Nanobody variants against bacterial holo-[acyl-carrier-protein] synthase

The target was bacterial holo-[acyl-carrier-protein] synthase, the enzyme that attaches phosphopantetheine to acyl carrier protein. The site was a largely helical surface, with hydrophobic side chains beside charged and polar ones.

Target sequence: MILGIGTDMTEIDRIRDSIARFGDRFLHRIFTPGEIAYCLRKRASEESFAARFAAKEAAAKALGTGISRGISWQEIEVRRQPGERPTIHFTGRAAERAVAMGIAAAHLSLTHTRGMALATVIVEGPGC

Starting nanobody sequence: QLQLVESGGGLVQPGGSLRLSCEASGFLISDVGIYWYRQAPGKQRELVAFIDPDGRTIYADSVKGRFTISRDNAKNTVYLQMNSLRPEDTAIYYCAKILITRLRIGLYWGKGTPVTVSS

Here is the predicted structure of the unmutated complex.
């Protein structure tokens, strides 16, 4: 049973500009250290950051809250194993919200062009 | 000119302790986060610990409860206290900070300090 869906689009140049202007303070406010470590190893790191920014926004929308009401950017983490698809993980208040909704699984799809990153997140309860 | 200089590595027996230092020049650690990474032979560099300017810390699961990252803003130095060391902690340890240029966003690495844990 689908319990929520969220979609977000982020301009890659917006993310690059934010990193150039604010540096570590922007990165550490938005991204987890694991996300930062992953993205900084990629050739086009701003694309990877923009995709994760969009994914966090999309995940927060799927929870029905947005990044607000005590749910922070750090509590929604995109992880990627080598050779695997990216996944969404909740901690803190985001995890509490996911438990309260009865979420059993979260699904993430990412895509991007030269200018935009798009993320879609679907959260679902136990299968039937 | 940016510099990160690690020190304090060496040979230690299992169960022992070491304290690594990362002295920064050319920027203030009060303004940027500092990472500790390690690279074991034949493996990719992996995150060990991180401290941000606000004092928040993150640890890899493999080191939680054994390692503590801290900073001394007056000395512009970040520390990694490593306790209860195990043979699998053997690696070259690097400190790093974000590097932003017009061409790329990446990490600026220190030279590394080797740590060997063996009998």
């Amino acid at each position: 049973m689908i319990l929520g869906i969220g979609t977000d689009m982020t301009e890659i140049d917006r993310i690059r500009d934010s990193i150039a202007r604010f540096g570590d303070r922007f990165l550490h406010r938005i991204f987890t250290p694991g996300e930062i470590a992953y993205c900084l190893r990629k050739r086009a790191s701003e694309e990877s950051f923009a995709a994760r920014f969009a994914a966090k926004e999309a995940a927060a929308k799927a929870l029905g809250t947005g990044i607000s009401r005590g749910i922070s950017w750090q509590e929604i983490e995109v992880r990627r194993q080598p050779g695997e698809r990216p996944t969404i993980h909740f901690t803190g208040r985001a995890a509490e919200r996911a438990v309260a909704m009865g979420i059993a699984a979260a699904h993430l799809s990412l895509t991007h062009t030269r200018g935009m990153a798009l993320a879609t997140v679907i959260v679902e309860g136990p299968g039937c | 000119q940016l510099q990160l200089v690690e020190s304090g590595g060496g040979l230690v027996q299992p169960g022992g302790s070491l304290r690594l230092s990362c002295e920064a020049s050319g920027f203030l650690i009060s303004d940027v986060g500092i990472y500790w990474y390690r690279q074991a032979p034949g493996k990719q560099r992996e995150l060990v610990a991180f401290i941000d300017p606000d004092g928040r810390t993150i640890y890899a699961d493999s080191v939680k409860g054994r390692f503590t990252i801290s900073r001394d803003n007056a000395k512009n130095t970040v520390y990694l206290q490593m306790n209860s060391l195990r043979p699998e902690d053997t690696a070259i340890y690097y400190c790093a900070k974000i590097l932003i240029t017009r061409l790329r966003i990446g990490l600026y690495w220190g030279k590394g300090t080797p740590v060997t844990v063996s009998s």

All structures and binding outcomes described here were predicted, and none was measured. Residues are numbered sequentially along each chain, not by an antibody scheme. Every mutation was made in the binder, on the best variant so far, called the working design.

Trial 1. G33T replaced a CDR1 glycine whose backbone hydrogen-bonded to target D24. Predicted binding trailed that of the working design. The variant could not be placed reliably on the target, perhaps because a branched side chain crowded the backbone's approach.

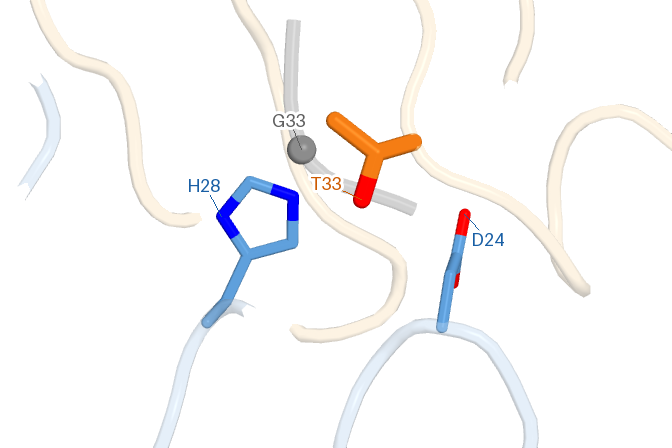
G33T is shown near target D24 and H28, with the old side chain gray, the new one orange and target residues blue. Throughout, dashed lines are the polar contacts of just the one model drawn; the text follows the consensus of the predictions, so the two can differ.

Trial 2. D31P+L107V changed a CDR1 aspartate that grazed target D24 and a CDR3 leucine resting on target L40. Modelled engagement was reduced, and no dependable complex emerged. Proline may have strained its loop, or valine may have fallen short, but the two effects could not be separated.

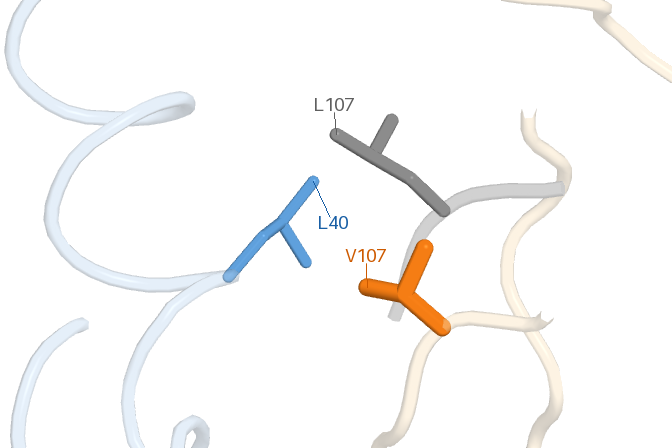
L107V is shown beside target L40.

Trial 3. I58V shortened a CDR2 side chain lying against target P33. The expected effect on affinity was detrimental. The binder's placement became uncertain, which suggested that even one carbon mattered at this hydrophobic contact.

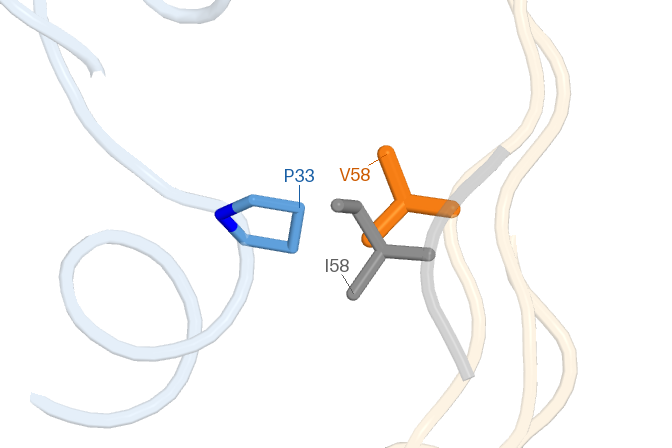
I58V is shown beside target P33.

Trial 4. L107W put a broad aromatic side chain where the CDR3 leucine met target L40. Computed binding was far better, and the variant became the working design. W107 covered target I36, A37 and L40, and the pose shifted. Binder I98 gained target H28 and I36, and binder I100 reached target G23. Binder Y35 left target I36, while binder T101 and R102 lost their backbone hydrogen bonds to target R16. Burying more of the nonpolar helix face probably outweighed those losses.

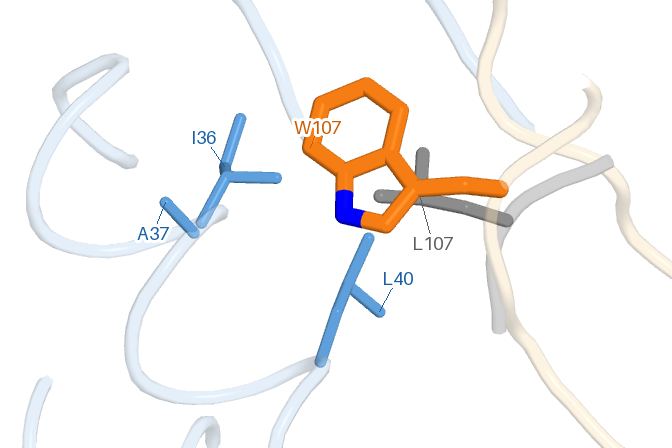
L107W is shown with target I36, A37 and L40.

Trial 5. R56K exchanged a CDR2 arginine that now hydrogen-bonded to the backbone of target H28 and leaned on target Q74. The mutation lowered predicted affinity. Lysine kept the charge but held no lasting contact, so arginine's reach and flat, hydrogen-donating end were likely what counted.

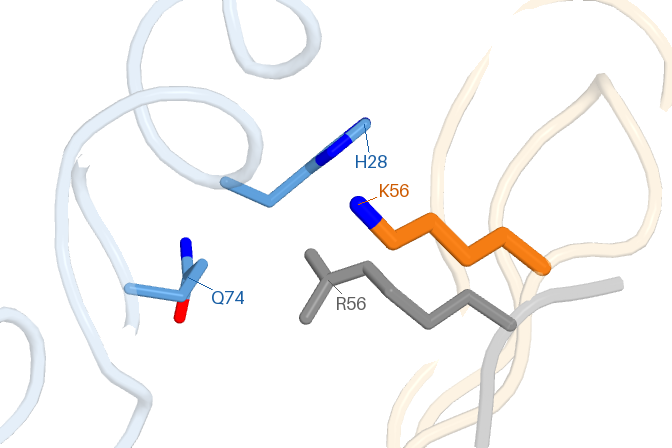
R56K is shown with target H28 and Q74.

Trial 6. D52N neutralized a CDR2 aspartate with no stable target contact. Predicted binding surpassed that of the working design, and the mutation was kept. N52 only brushed target H28, too little to explain the gain. Removing a negative charge near target D24 may have eased repulsion.

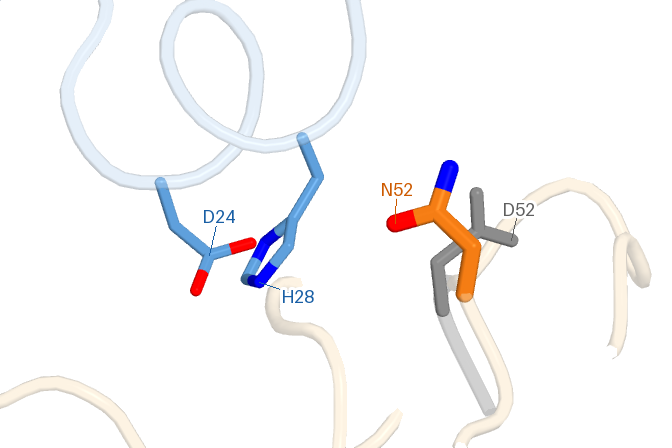
D52N is shown near target D24 and H28.

Trial 7. I100H replaced a CDR3 isoleucine set against target I19 and G23. Modelled engagement was sharply reduced, with no trustworthy pose. A polar ring was probably a poor match for a patch that offered no side-chain hydrogen-bond partner.

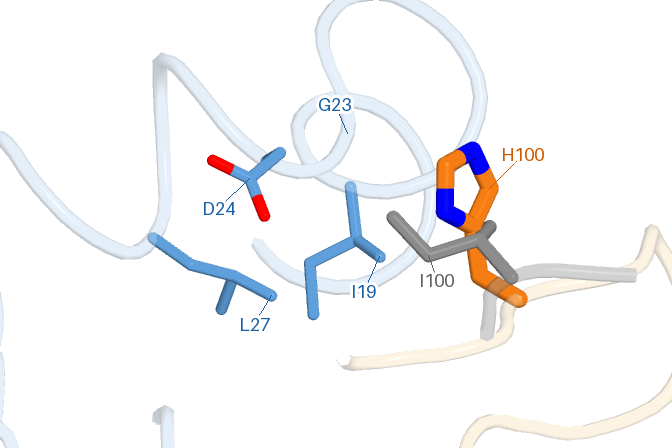
I100H is shown with target I19, G23, D24 and L27.

Trial 8. Y35I+I98R altered a CDR1 tyrosine that hydrogen-bonded to target H28 and lay against it and target P33, along with a CDR3 isoleucine touching target L27, H28 and I36. The expected effect on affinity was severely detrimental, and the complex could not be modelled with confidence. Losing the hydroxyl, forcing a charge into nonpolar surroundings, or both could have been responsible.

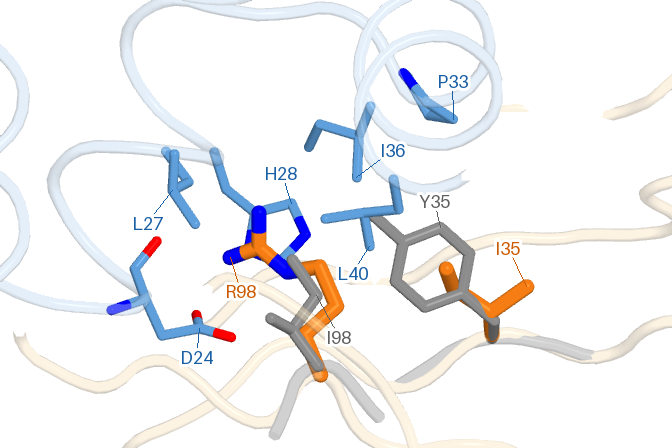
Y35I+I98R is laid onto the earlier design's pose, with target D24, L27, H28, P33, I36 and L40.

Trial 9. V32H changed a CDR1 valine in contact with target D24. Computed binding was on par with that of the working design, which stayed unchanged. H32 kept the contact and added a hydrogen bond to it. Binder I98 and I100 also met target D24, and framework L47 of the binder met target P33. The cost of stripping water from polar groups may have offset these additions.

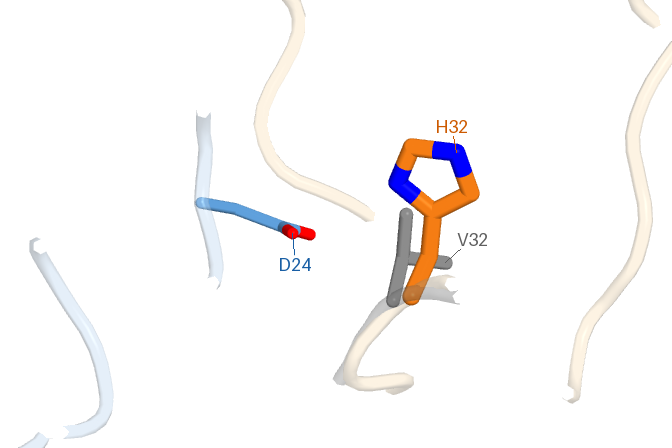
V32H is shown beside target D24.

Trial 10. G33N added an amide side chain where the CDR1 backbone bonded to target D24. It greatly lowered predicted affinity and left no convincing pose. As with threonine, lack of room seemed the likely cause.

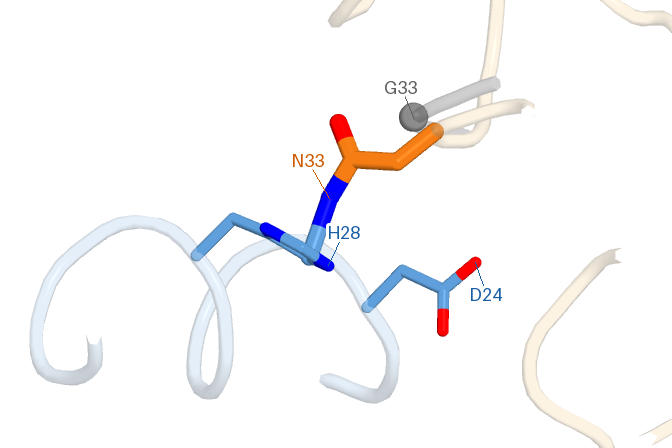
G33N is shown near target D24 and H28.

Trial 11. Y35R replaced the tyrosine that hydrogen-bonded to target H28 and also covered target P33. Predicted binding trailed that of the working design by a wide margin, and the binder found no reliable position. A flexible, charged chain probably could not reproduce a ring that both supplied packing and held a hydroxyl in place.

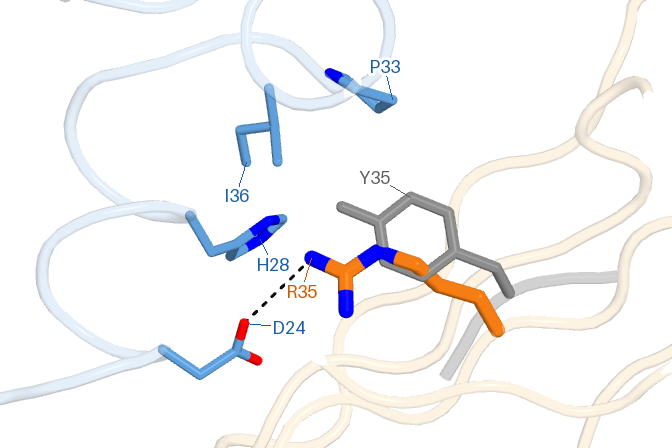
Y35R is shown with target D24, H28, P33 and I36.

Trial 12. W107Q substituted glutamine for the tryptophan spanning target I36, A37 and L40. Modelled engagement was greatly reduced. Q107 retained only target L40, although binder L47 picked up target P33. Together with the leucine comparison, this pointed to a need for broad hydrophobic coverage.

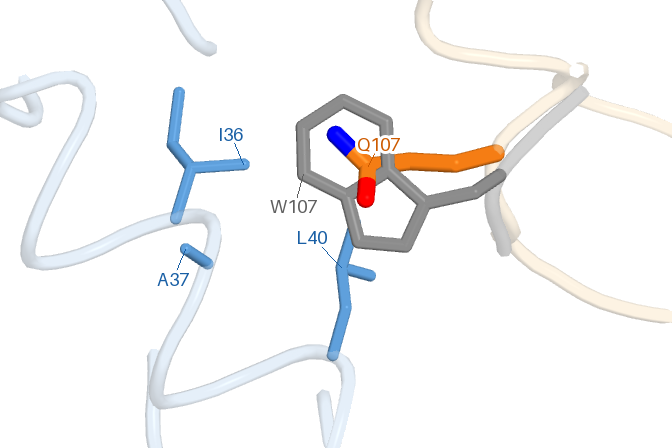
W107Q is shown with target I36, A37 and L40.

Trial 13. D54E+R56S changed two CDR2 residues. Binder D54 had formed a salt bridge with target R25 at the start but now had no steady partner, while binder R56 hydrogen-bonded to target Q74 and the target H28 backbone. The expected effect on affinity was detrimental. E54 merely grazed target R25, and S56 held no contact. Losing arginine was a plausible cause given trial 5, though neither mutation was tested alone.

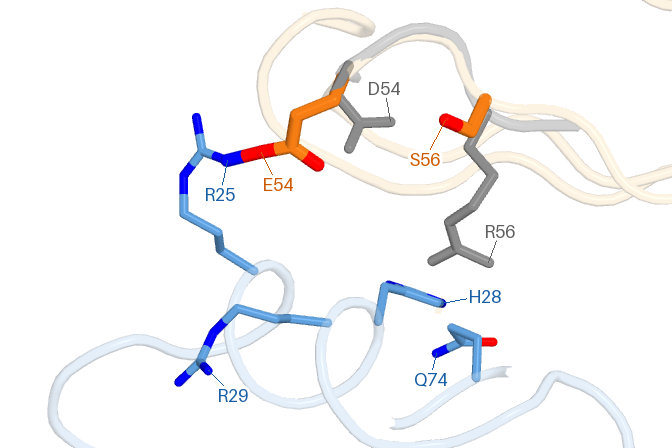
D54E+R56S is shown with target R25, H28, R29 and Q74.

Trial 14. G106M gave a side chain to a CDR3 glycine that skimmed target L40. Computed binding was about level with that of the working design, and glycine stayed. Methionine also only skimmed that residue, so it probably buried little. Binder I100 gained target L27, but binder I98 lost target L27 and H28, and binder W107 lost target I36.

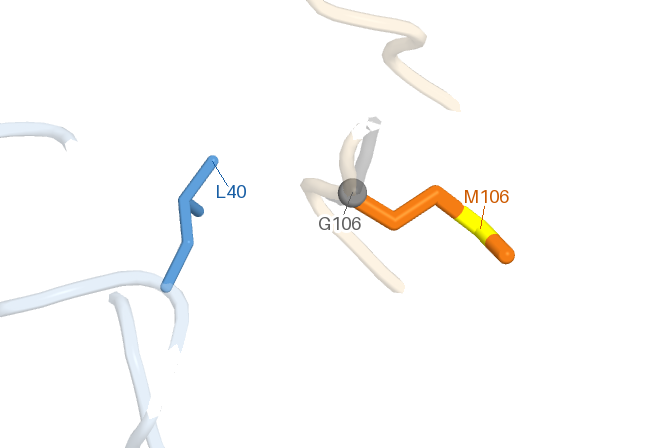
G106M is shown beside target L40.

Trial 15. I105F enlarged a CDR3 isoleucine seated against target I19 and L40. It lowered predicted affinity substantially. Yet F105 kept both partners and added target L27, S45 and F49, while binder I98 gained target L40 and binder W107 lost target I36. The contacts did not explain the drop, although the rigid ring may have fitted this space awkwardly.

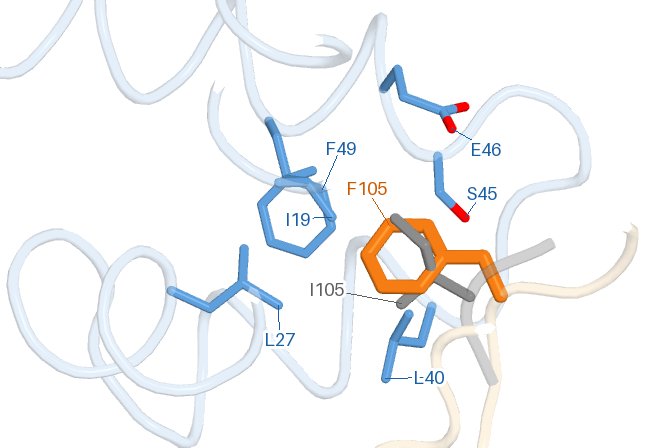
I105F is shown with target I19, L27, L40, S45, E46 and F49.

Trial 16. V32Y+P53H replaced the CDR1 valine on target D24 and a CDR2 proline with no persistent contact. Predicted binding surpassed that of the working design, and both mutations were carried forward. Y32 stayed against target D24, H53 settled on target R25, and binder D31 formed a salt bridge with that same arginine. Engaging target R25 probably helped, but neither mutation could be credited alone.

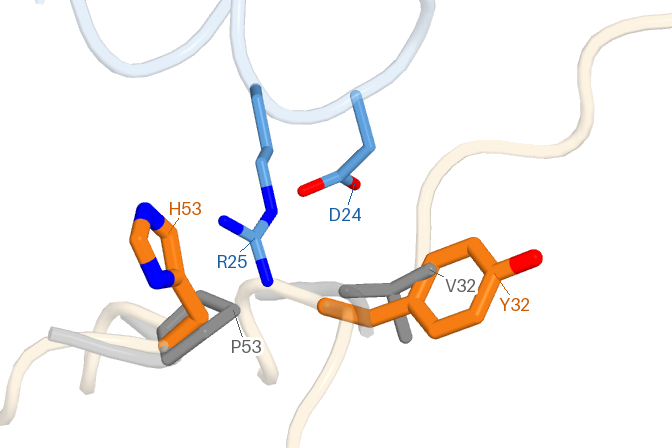
V32Y+P53H is shown with target D24 and R25.

Trial 17. G33H placed a ring on the glycine whose backbone bonded to target D24. Modelled engagement fell steeply, and no credible complex resulted. Threonine, asparagine and histidine had all fared worse than glycine, consistent with very little space here.

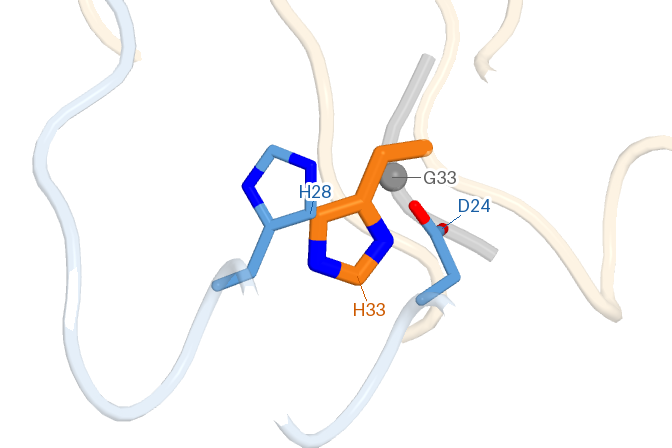
G33H is shown near target D24 and H28.

Trial 18. G106Y put an aromatic residue in place of the glycine at the edge of target L40. Essentially no effect on affinity was expected, and the mutation was not kept. Tyrosine made only glancing contact there, while binder I100 gained target L27. Like methionine, it probably lay mostly outside the interface.

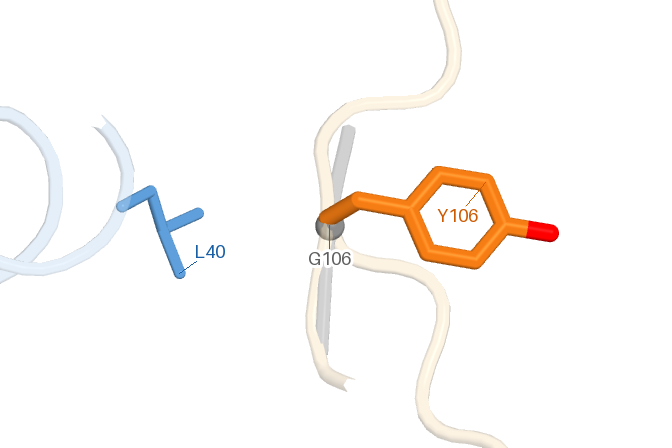
G106Y is shown beside target L40.

The best design overall was V32Y+D52N+P53H+L107W. It was predicted to bind far better than the starting nanobody, and its interface was modelled with confidence.

Final sequence: QLQLVESGGGLVQPGGSLRLSCEASGFLISDYGIYWYRQAPGKQRELVAFINHDGRTIYADSVKGRFTISRDNAKNTVYLQMNSLRPEDTAIYYCAKILITRLRIGWYWGKGTPVTVSS

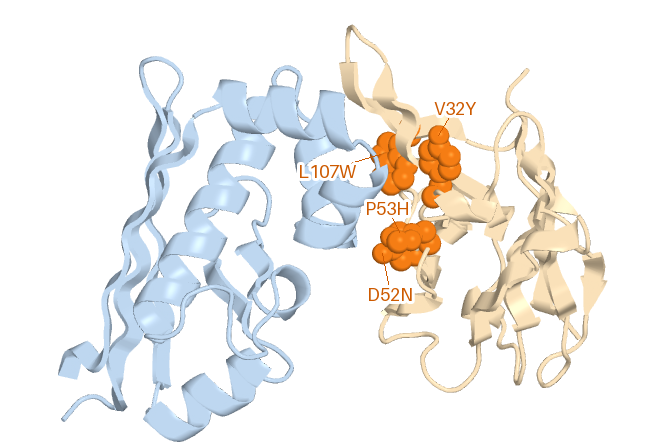
The final complex is shown with the target pale blue, the binder pale orange and the side chains that differ from the start as orange spheres.

On this target, the predictions favored hydrophobic CDR3 side chains of the appropriate size. The largest gain came from tryptophan at binder position 107, over target A37 and L40. Isoleucines at binder positions 98, 100 and 105 covered the patch formed by target I19, L27, I36, L40 and F49. Around target H28 and P33, the favored binder kept aromatic Y35 with its hydrogen bond, aliphatic I58, and F50, which was never varied.

At the polar part of the site, the models preferred binder G33 for its backbone bond to target D24, and binder R56 for bonds to target H28 and Q74. They also preferred neutral N52 in the binder and the Y32 and H53 pair, which came with a salt bridge from binder D31 to target R25.

The predictions argued against a side chain at binder position 33, replacing the tyrosine at 35, shorter residues at 56 or 58, polar residues at 100 or 107, and phenylalanine at 105. Arginine at 98 was suspect but was tried only in a pair, and added bulk at 106 brought no predicted benefit.